Nanobody mutations at the surface of a MazG-like protein

The target was a bacterial NTP pyrophosphohydrolase MazG-like domain-containing protein, possibly a single domain of it. Its site was mostly helical, combining hydrophobic side chains with a cluster of acidic residues and a pair of arginines.

Target sequence: MSLDELGQRAMSIHALYDRMNLHERGRVWTREEFMLGFVGDVGDLAKLVMAQEGARKARGGPDALDHELADCLWSVLVIAKLYGVDLEAAFHRTMTELEHVIASKIPCERD

Starting nanobody (VHH) sequence: EVQLLESGGGLVQPGGSLRLSCAASGFDDVGYMMSWVRQAPGKGPEWVSGIIDFLGSTYYADSVKGRFTISRDNSKNTLYLQMNSLRAEDTAVYYCAKSRMRGGYFEMDYRGQGTLVTVSS

Predicted starting complex, target first:
């Protein structure tokens, strides 16, 4: 499944959240509010990682880390679609740049 | 520890005004909604209004829009609900609540003990 196809599926769930929020709260979330939702998901992911490493009490079942990783990915896919970002192209372009920048900072041992 | 304490309830005539307060402390979330939820006798809870802490954006139920104003005093960590043009159907116990933001929705994780508002002629 391509990154674009995952993004389309993510947007279908986003539409369900819009319907729920409109029904329960009288309006849909703004893009800034979805960003705060993502920050909340990142905080939960941090807590789960800390629990795996013994730094925090675990919450949730054995699939909690998988679920939270999926929630974080969902948020990135949604934000990309909302802003019209070609996420796959942007990722490859950014990785290529990082390879060059990081490689230039590594001392050459063979020379 | 999260603590929520409401005050300001009382008896008021139809058309009158009240201001509710909620002293709030112990939060460690970056983004959350503070809200007022009310429960009339013999009825289920009804969400009334909310404000997003980080953004300051506000939400209102249609039943109170234009009559109620939610606000927050950051220097005192106090949430307010200014209720104007009160009606008999506004009679309820009013609760201060905190909801965390997750993905695309609010999840209530704390609620206060409530303050009674009675609107009666």
């Amino acid at each position: 499944m391509s990154l674009d196809e995952l993004g389309q599926r993510a947007m279908s769930i986003h539409a369900l959240y819009d319907r729920m929020n409109l029904h329960e709260r009288g309006r849909v979330w703004t893009r800034e509010e979805f960003m705060l939702g993502f920050v909340g998901d990142v905080g939960d992911l941090a807590k789960l990682v800390m629990a795996q490493e013994g730094a925090r009490k675990a919450r949730g079942g054995p699939d909690a880390l998988d679920h939270e990783l999926a929630d974080c990915l969902w948020s990135v896919l949604v934000i990309a679609k909302l802003y019209g970002v070609d996420l796959e192209a942007a990722f490859h372009r950014t990785m290529t740049e990082l390879e060059h920048v990081i490689a230039s900072k590594i001392p050459c041992e063979r020379d | 520890e999260v603590q929520l304490l409401e005050s300001g309830g009382g008896l008021v005539q139809p058309g009158g005004s009240l201001r509710l307060s909620c002293a709030a402390s112990g939060f460690d979330d970056v983004g959350y909604m503070m809200s007022w939820v009310r429960q009339a006798p013999g009825k289920g809870p009804e969400w009334v209004s909310g404000i997003i802490d980080f953004l300051g954006s506000t939400y209102y139920a249609d039943s109170v829009k234009g009559r109620f104003t939610i606000s927050r005093d950051n220097s005192k960590n106090t949430l307010y609900l200014q209720m104007n043009s009160l009606r008999a159907e506004d009679t309820a116990v009013y609760y201060c609540a905190k909801s965390r933001m997750r993905g695309g929705y609010f999840e209530m994780d704390y609620r206060g003990q409530g303050t009674l508002v009675t609107v009666s002629s």

All structures and effects described here came from prediction, not measurement. Numbering runs sequentially along each chain and follows no antibody scheme. Target residues are labelled as such, and all others belong to the nanobody. Each variant was made from, and compared with, the best design so far, called the baseline.

1. S99->E replaced a CDR3 serine that had no consistent contact with the target. The mutation was predicted to be helpful and entered the baseline. E99 formed a salt bridge with target R25, and neighbouring R100 gained one with target D44, so complementary charges probably explained the gain.

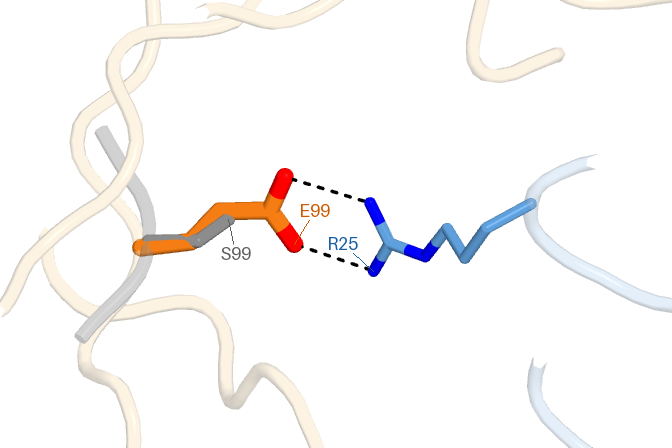
S99->E near target R25, with the old side chain gray, the new one orange and the target residue blue. These views use one predicted model apiece and draw its polar contacts as dashes; some don't hold up in repeat predictions, and the text doesn't count them.

2. G104->Q and Y105->F changed a glycine whose backbone hydrogen-bonded to target N21 and a tyrosine lying against target Y17 and M20. The pair was computed to be neutral, and the baseline stayed. Q104 kept the backbone bond, hydrogen-bonded to target H14 and D18, and reached several aromatic rings, while F105 retained only target Y17. The added contacts brought no evident benefit.

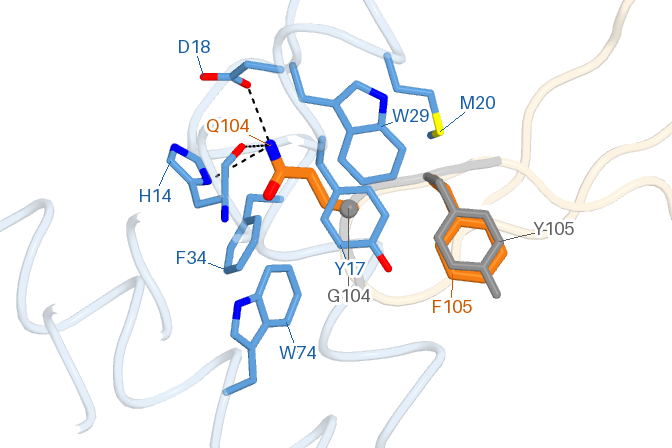
G104->Q and Y105->F with target H14, Y17, D18, M20, W29, F34 and W74.

3. I52->Y altered a CDR2 residue resting on target E33, and G103->I altered a CDR3 glycine whose backbone hydrogen-bonded to target D41 and the backbone of target G37. Together they were predicted to destabilize the complex severely. The nanobody could not be placed reliably, so crowding by either larger side chain remained only a guess.

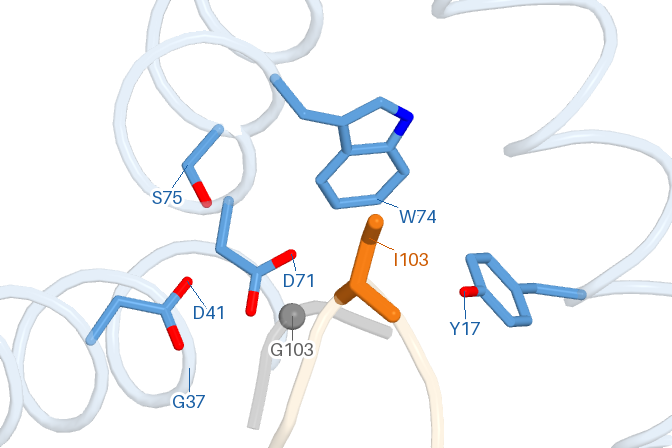
G103->I with target Y17, G37, D41, D71 and W74.

4. Y59->D and Y105->S removed two rings. In CDR2, Y59 had touched target R25, R27, W29 and E33, while Y105 had touched target Y17 and M20. The variant was predicted to be harmless but no better, and was not kept. D59 formed a salt bridge with target R27, and S105 still met target Y17. New charge pairing may have offset the contacts lost across CDR2.

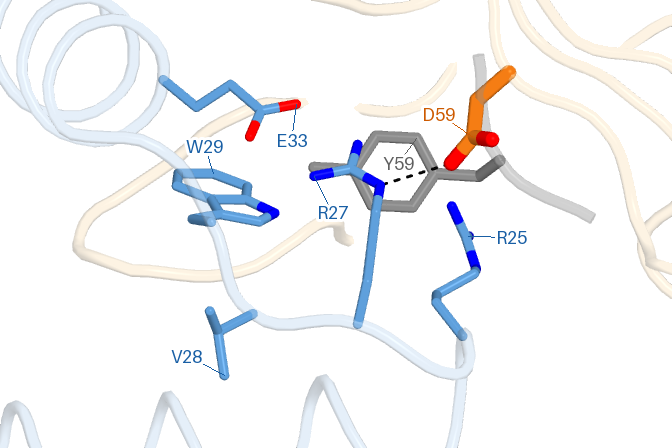
Y59->D with target R25, R27, W29 and E33.

5. V30->I and G31->N enlarged two CDR1 residues that had only grazed target L36 and, for V30, target V39. This pair was predicted to stabilize the complex, and both mutations were carried forward. Each new side chain settled against target L36 and V39. Fuller coverage of that hydrophobic patch apparently outweighed the loss of some CDR2 contacts with target R27 and E33.

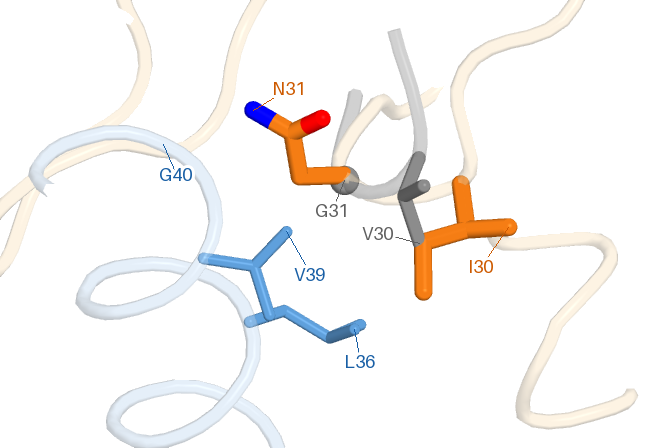
V30->I and G31->N beside target L36, V39 and G40.

6. R100->N replaced the arginine paired with target D44, and G104->N replaced the glycine bonded to target N21. The result was computed to be unfavorable. N104 kept the backbone bond and reached target H14, Y17, F34 and W74, but N100 found no lasting partner. Since glutamine had been tolerated at 104, the lost salt bridge seemed the likelier cause.

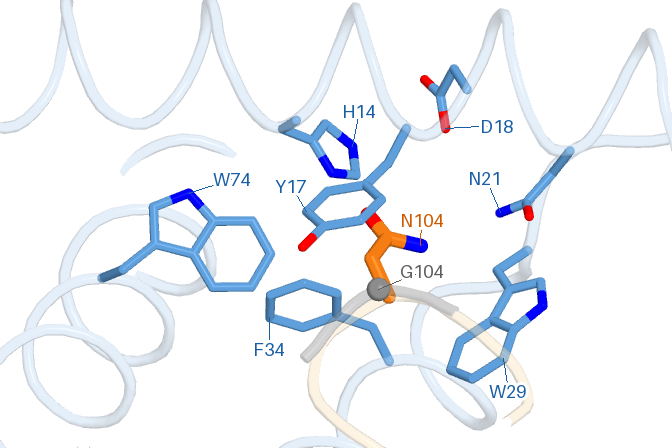
G104->N with target H14, Y17, N21, F34 and W74.

7. M101->N and G103->Q changed a CDR3 methionine nestled against target W29, E33 and L36 and the glycine bonded to target G37 and D41. They were predicted to be very harmful. No trustworthy arrangement of the complex emerged. Lost hydrophobic packing at 101, added bulk at 103, or both could have been responsible.

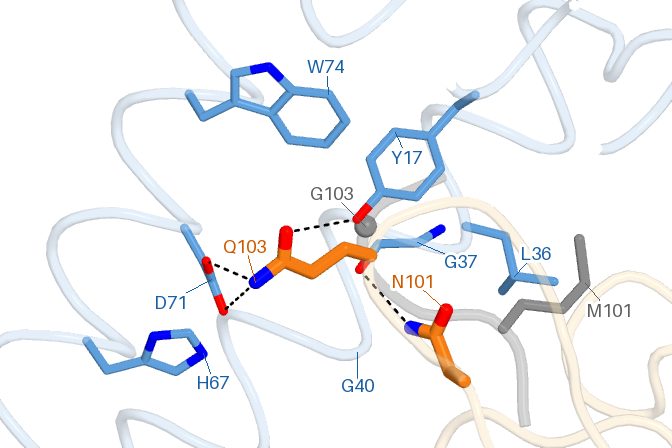
M101->N and G103->Q with target Y17, L36, G37, G40, D71 and W74.

8. I52->L reshaped the side chain on target E33, while R102->N removed a CDR3 arginine that formed salt bridges with target D41, D44, E68 and D71. The combination was computed to be strongly unfavorable. L52 only brushed target L36, and N102 scarcely reached target D41. A short, neutral amide probably could not serve this acidic cluster, though the leucine may also have contributed.

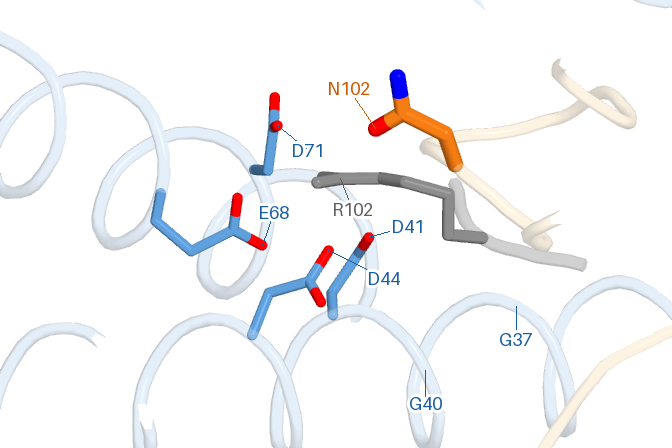
R102->N with target G40, D41, D44, E68 and D71.

9. Y59->L and E99->A changed the tyrosine lying on target R27 and the glutamate paired with target R25. A large destabilization was predicted. L59 still lay on target R27, whereas A99 made no stable contact. Losing the salt bridge probably mattered, although packing against target M20, V39 and G40 also thinned elsewhere.

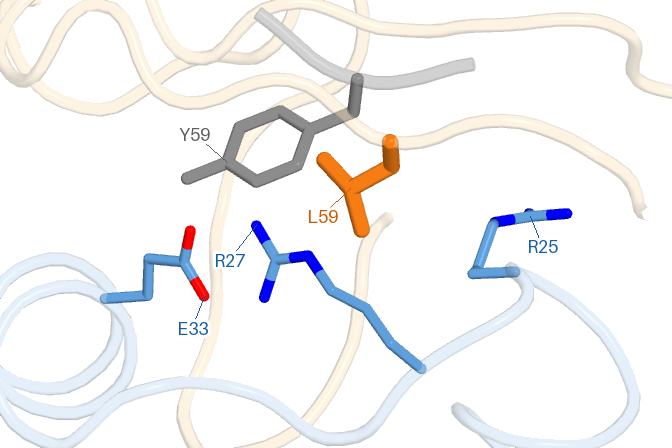
Y59->L beside target R25, R27 and E33.

10. D28->T replaced a CDR1 aspartate with no regular target partner, and Y105->G removed the ring on target Y17 and M20. The variant was computed to be favorable and became the baseline. T28 also lacked a partner, and G105 only skimmed target Y17, M20, N21 and W29. The contacts did not explain the gain, and neither mutation could be credited alone.

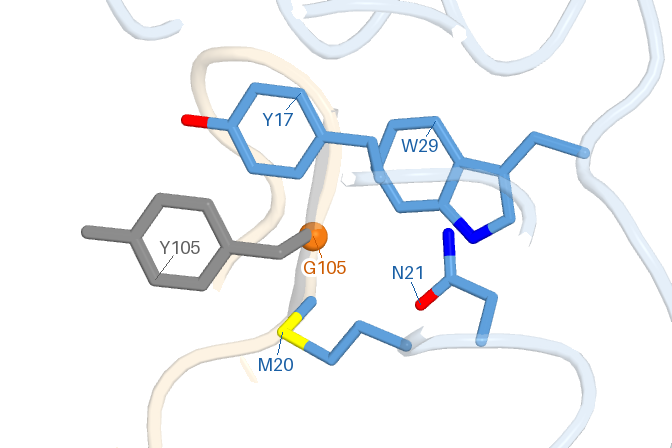
Y105->G with target Y17, M20, N21 and W29.

11. E99->S put the starting serine back in place of the glutamate paired with target R25. It was predicted to be harmful. S99 made only glancing contact with that arginine. This single mutation mirrored variant 1 and supported the inference that the salt bridge was useful.

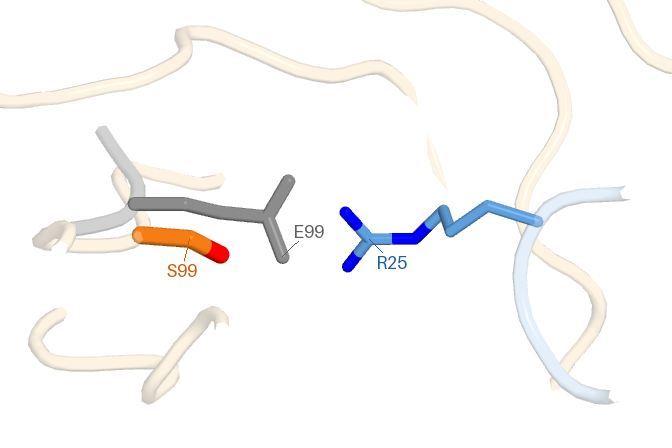
E99->S beside target R25.

12. L55->V shortened a CDR2 residue touching target E32 and L36, and G104->Y replaced the glycine bonded to target N21. The pair was predicted to destabilize the complex greatly. The modelled placement was too uncertain for contacts to be read. A rigid ring might not fit where flexible glutamine had, but the valine's share was unknown.

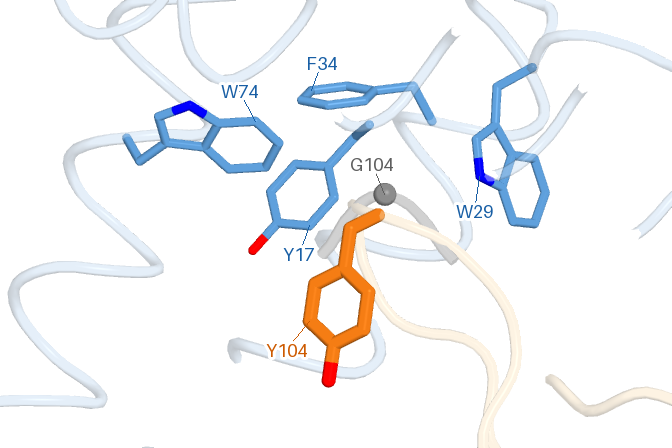
G104->Y with target Y17, W29, F34 and W74.

13. N31->Y changed the asparagine on target L36 and V39, and G103->K changed the glycine bonded to target G37 and D41. This variant was computed to be highly unfavorable. K103 gained a salt bridge with target D71 and touched target Y17, but lost the backbone bond to target G37. Y31 stayed on the hydrophobic patch while I30 left it. Both larger residues may have disturbed a close fit.

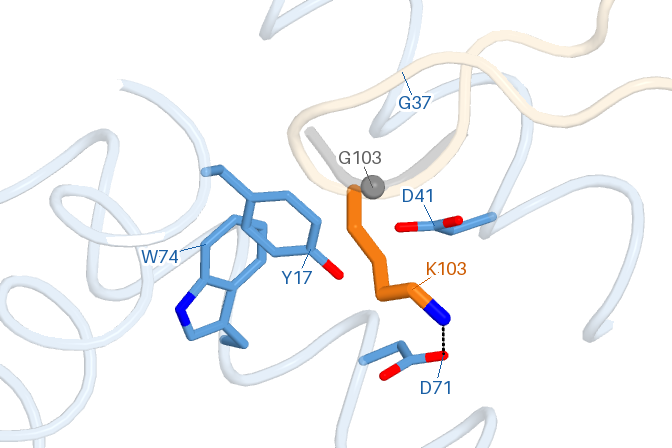
G103->K with target Y17, G37, D41, D71 and W74.

14. R100->Y and G103->A replaced the arginine paired with target D44 and the glycine held by target G37 and D41. The mutations were predicted to be harmful. Y100 lay against target G40 and D44 and hydrogen-bonded to both, while A103 kept the backbone bonds and touched target Y17 and W74. The missing charge, or strain from even a methyl group, may have outweighed these additions.

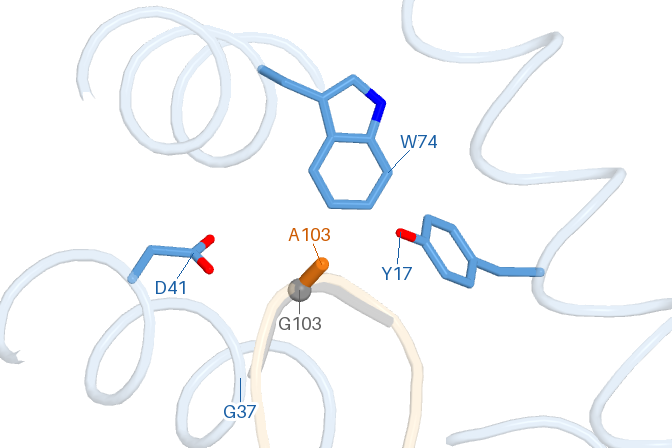
G103->A with target Y17, G37, D41 and W74.

15. N31->P altered the residue on target L36 and V39, and F106->Y added a hydroxyl to the CDR3 ring resting on target R25 and W29. The effect was computed to be very unfavorable. Both residues kept those partners, and Y106 added hydrogen bonds to target R27 and W29, but I30 lost target L36 and V39. Proline may have distorted CDR1, although a cost from the hydroxyl could not be excluded.

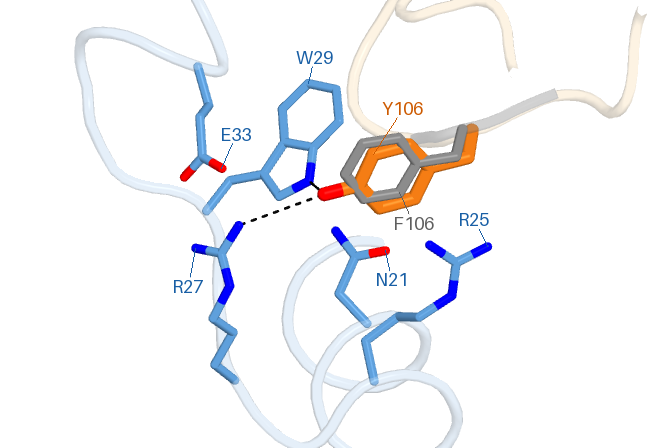
F106->Y with target N21, R25, R27, W29 and E33.

16. R102->T removed the arginine in the target's acidic cluster, and F106->E removed the ring on target R25 and W29. Together they were predicted to be severely harmful. E106 kept that packing and formed salt bridges with target R25 and R27, while T102 touched only target G40. The new charge pairs apparently could not make up for the lost arginine, the lost ring, or both.

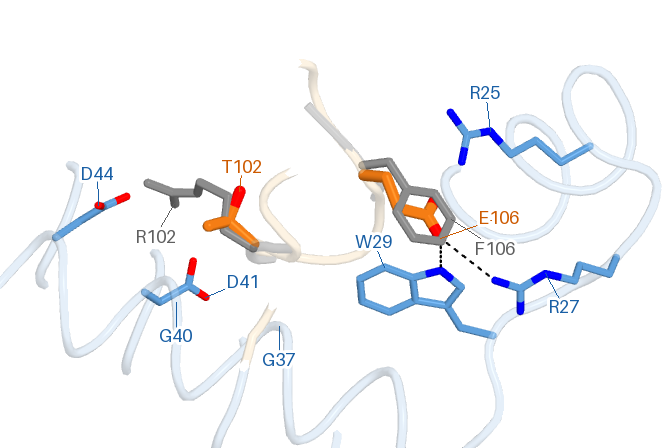
R102->T and F106->E with target R25, R27, W29, G40, D41 and D44.

17. N31->G stripped away the side chain lying on target L36 and V39. It was predicted to destabilize the complex. G31 hardly reached target L36, and I30 lost its hold on that residue too. Tested alone, this mutation suggested that N31 both covered the patch and helped position its neighbour.

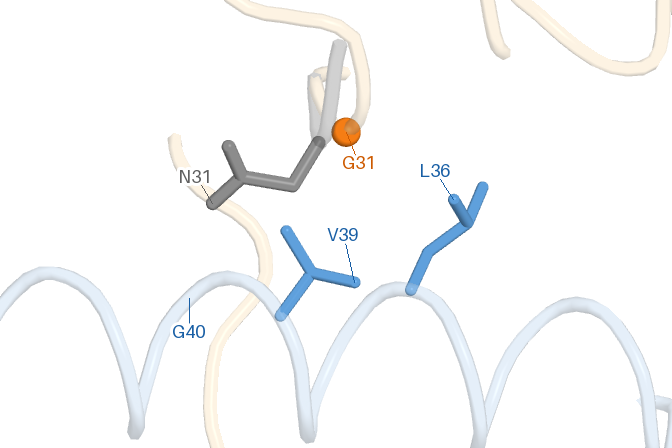
N31->G beside target L36, V39 and G40.

The best design overall was variant 10, which carried D28->T, V30->I, G31->N, S99->E and Y105->G. It was computed to be far more favorable than the start, and its interface was predicted with confidence.

Final sequence: EVQLLESGGGLVQPGGSLRLSCAASGFTDINYMMSWVRQAPGKGPEWVSGIIDFLGSTYYADSVKGRFTISRDNSKNTLYLQMNSLRAEDTAVYYCAKERMRGGGFEMDYRGQGTLVTVSS

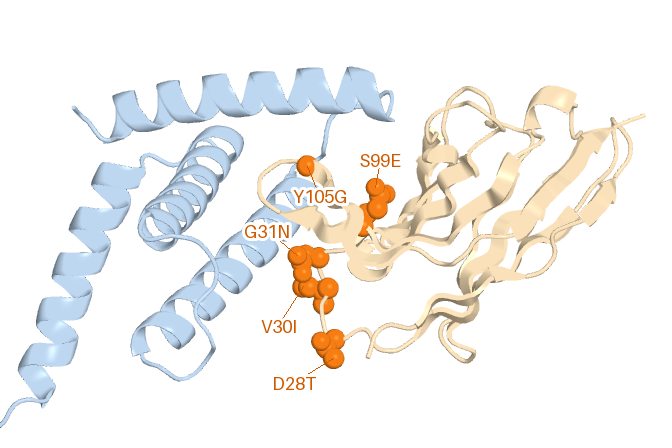
The whole final complex, with the target pale blue, the nanobody pale orange and the side chains that differ from the start as orange spheres.

Against this target, the predictions favored a CDR3 with matching charges: glutamate at 99 for target R25, arginine at 100 for target D44, and arginine at 102 for the cluster of target D41, D44, E68 and D71. They also favored medium-sized side chains, I30 and N31, over target L36 and V39. Hydrophobic M101 and F106 lay against target W29, while I52, F54 and L55 covered the helix bearing target E32, E33 and L36. Only positions 99 and 31 were tested singly, so the other preferences were less certain.

The predictions argued for keeping glycine at 103, where the backbone bonded directly to the target and every variant with a side chain fared worse. Position 105 needed no ring, and 104 tolerated glutamine in a variant that brought no gain. The changes to avoid were neutralizing the charged CDR3 residues and loosening the CDR1 packing, because extra contacts elsewhere did not rescue the predicted binding of such variants.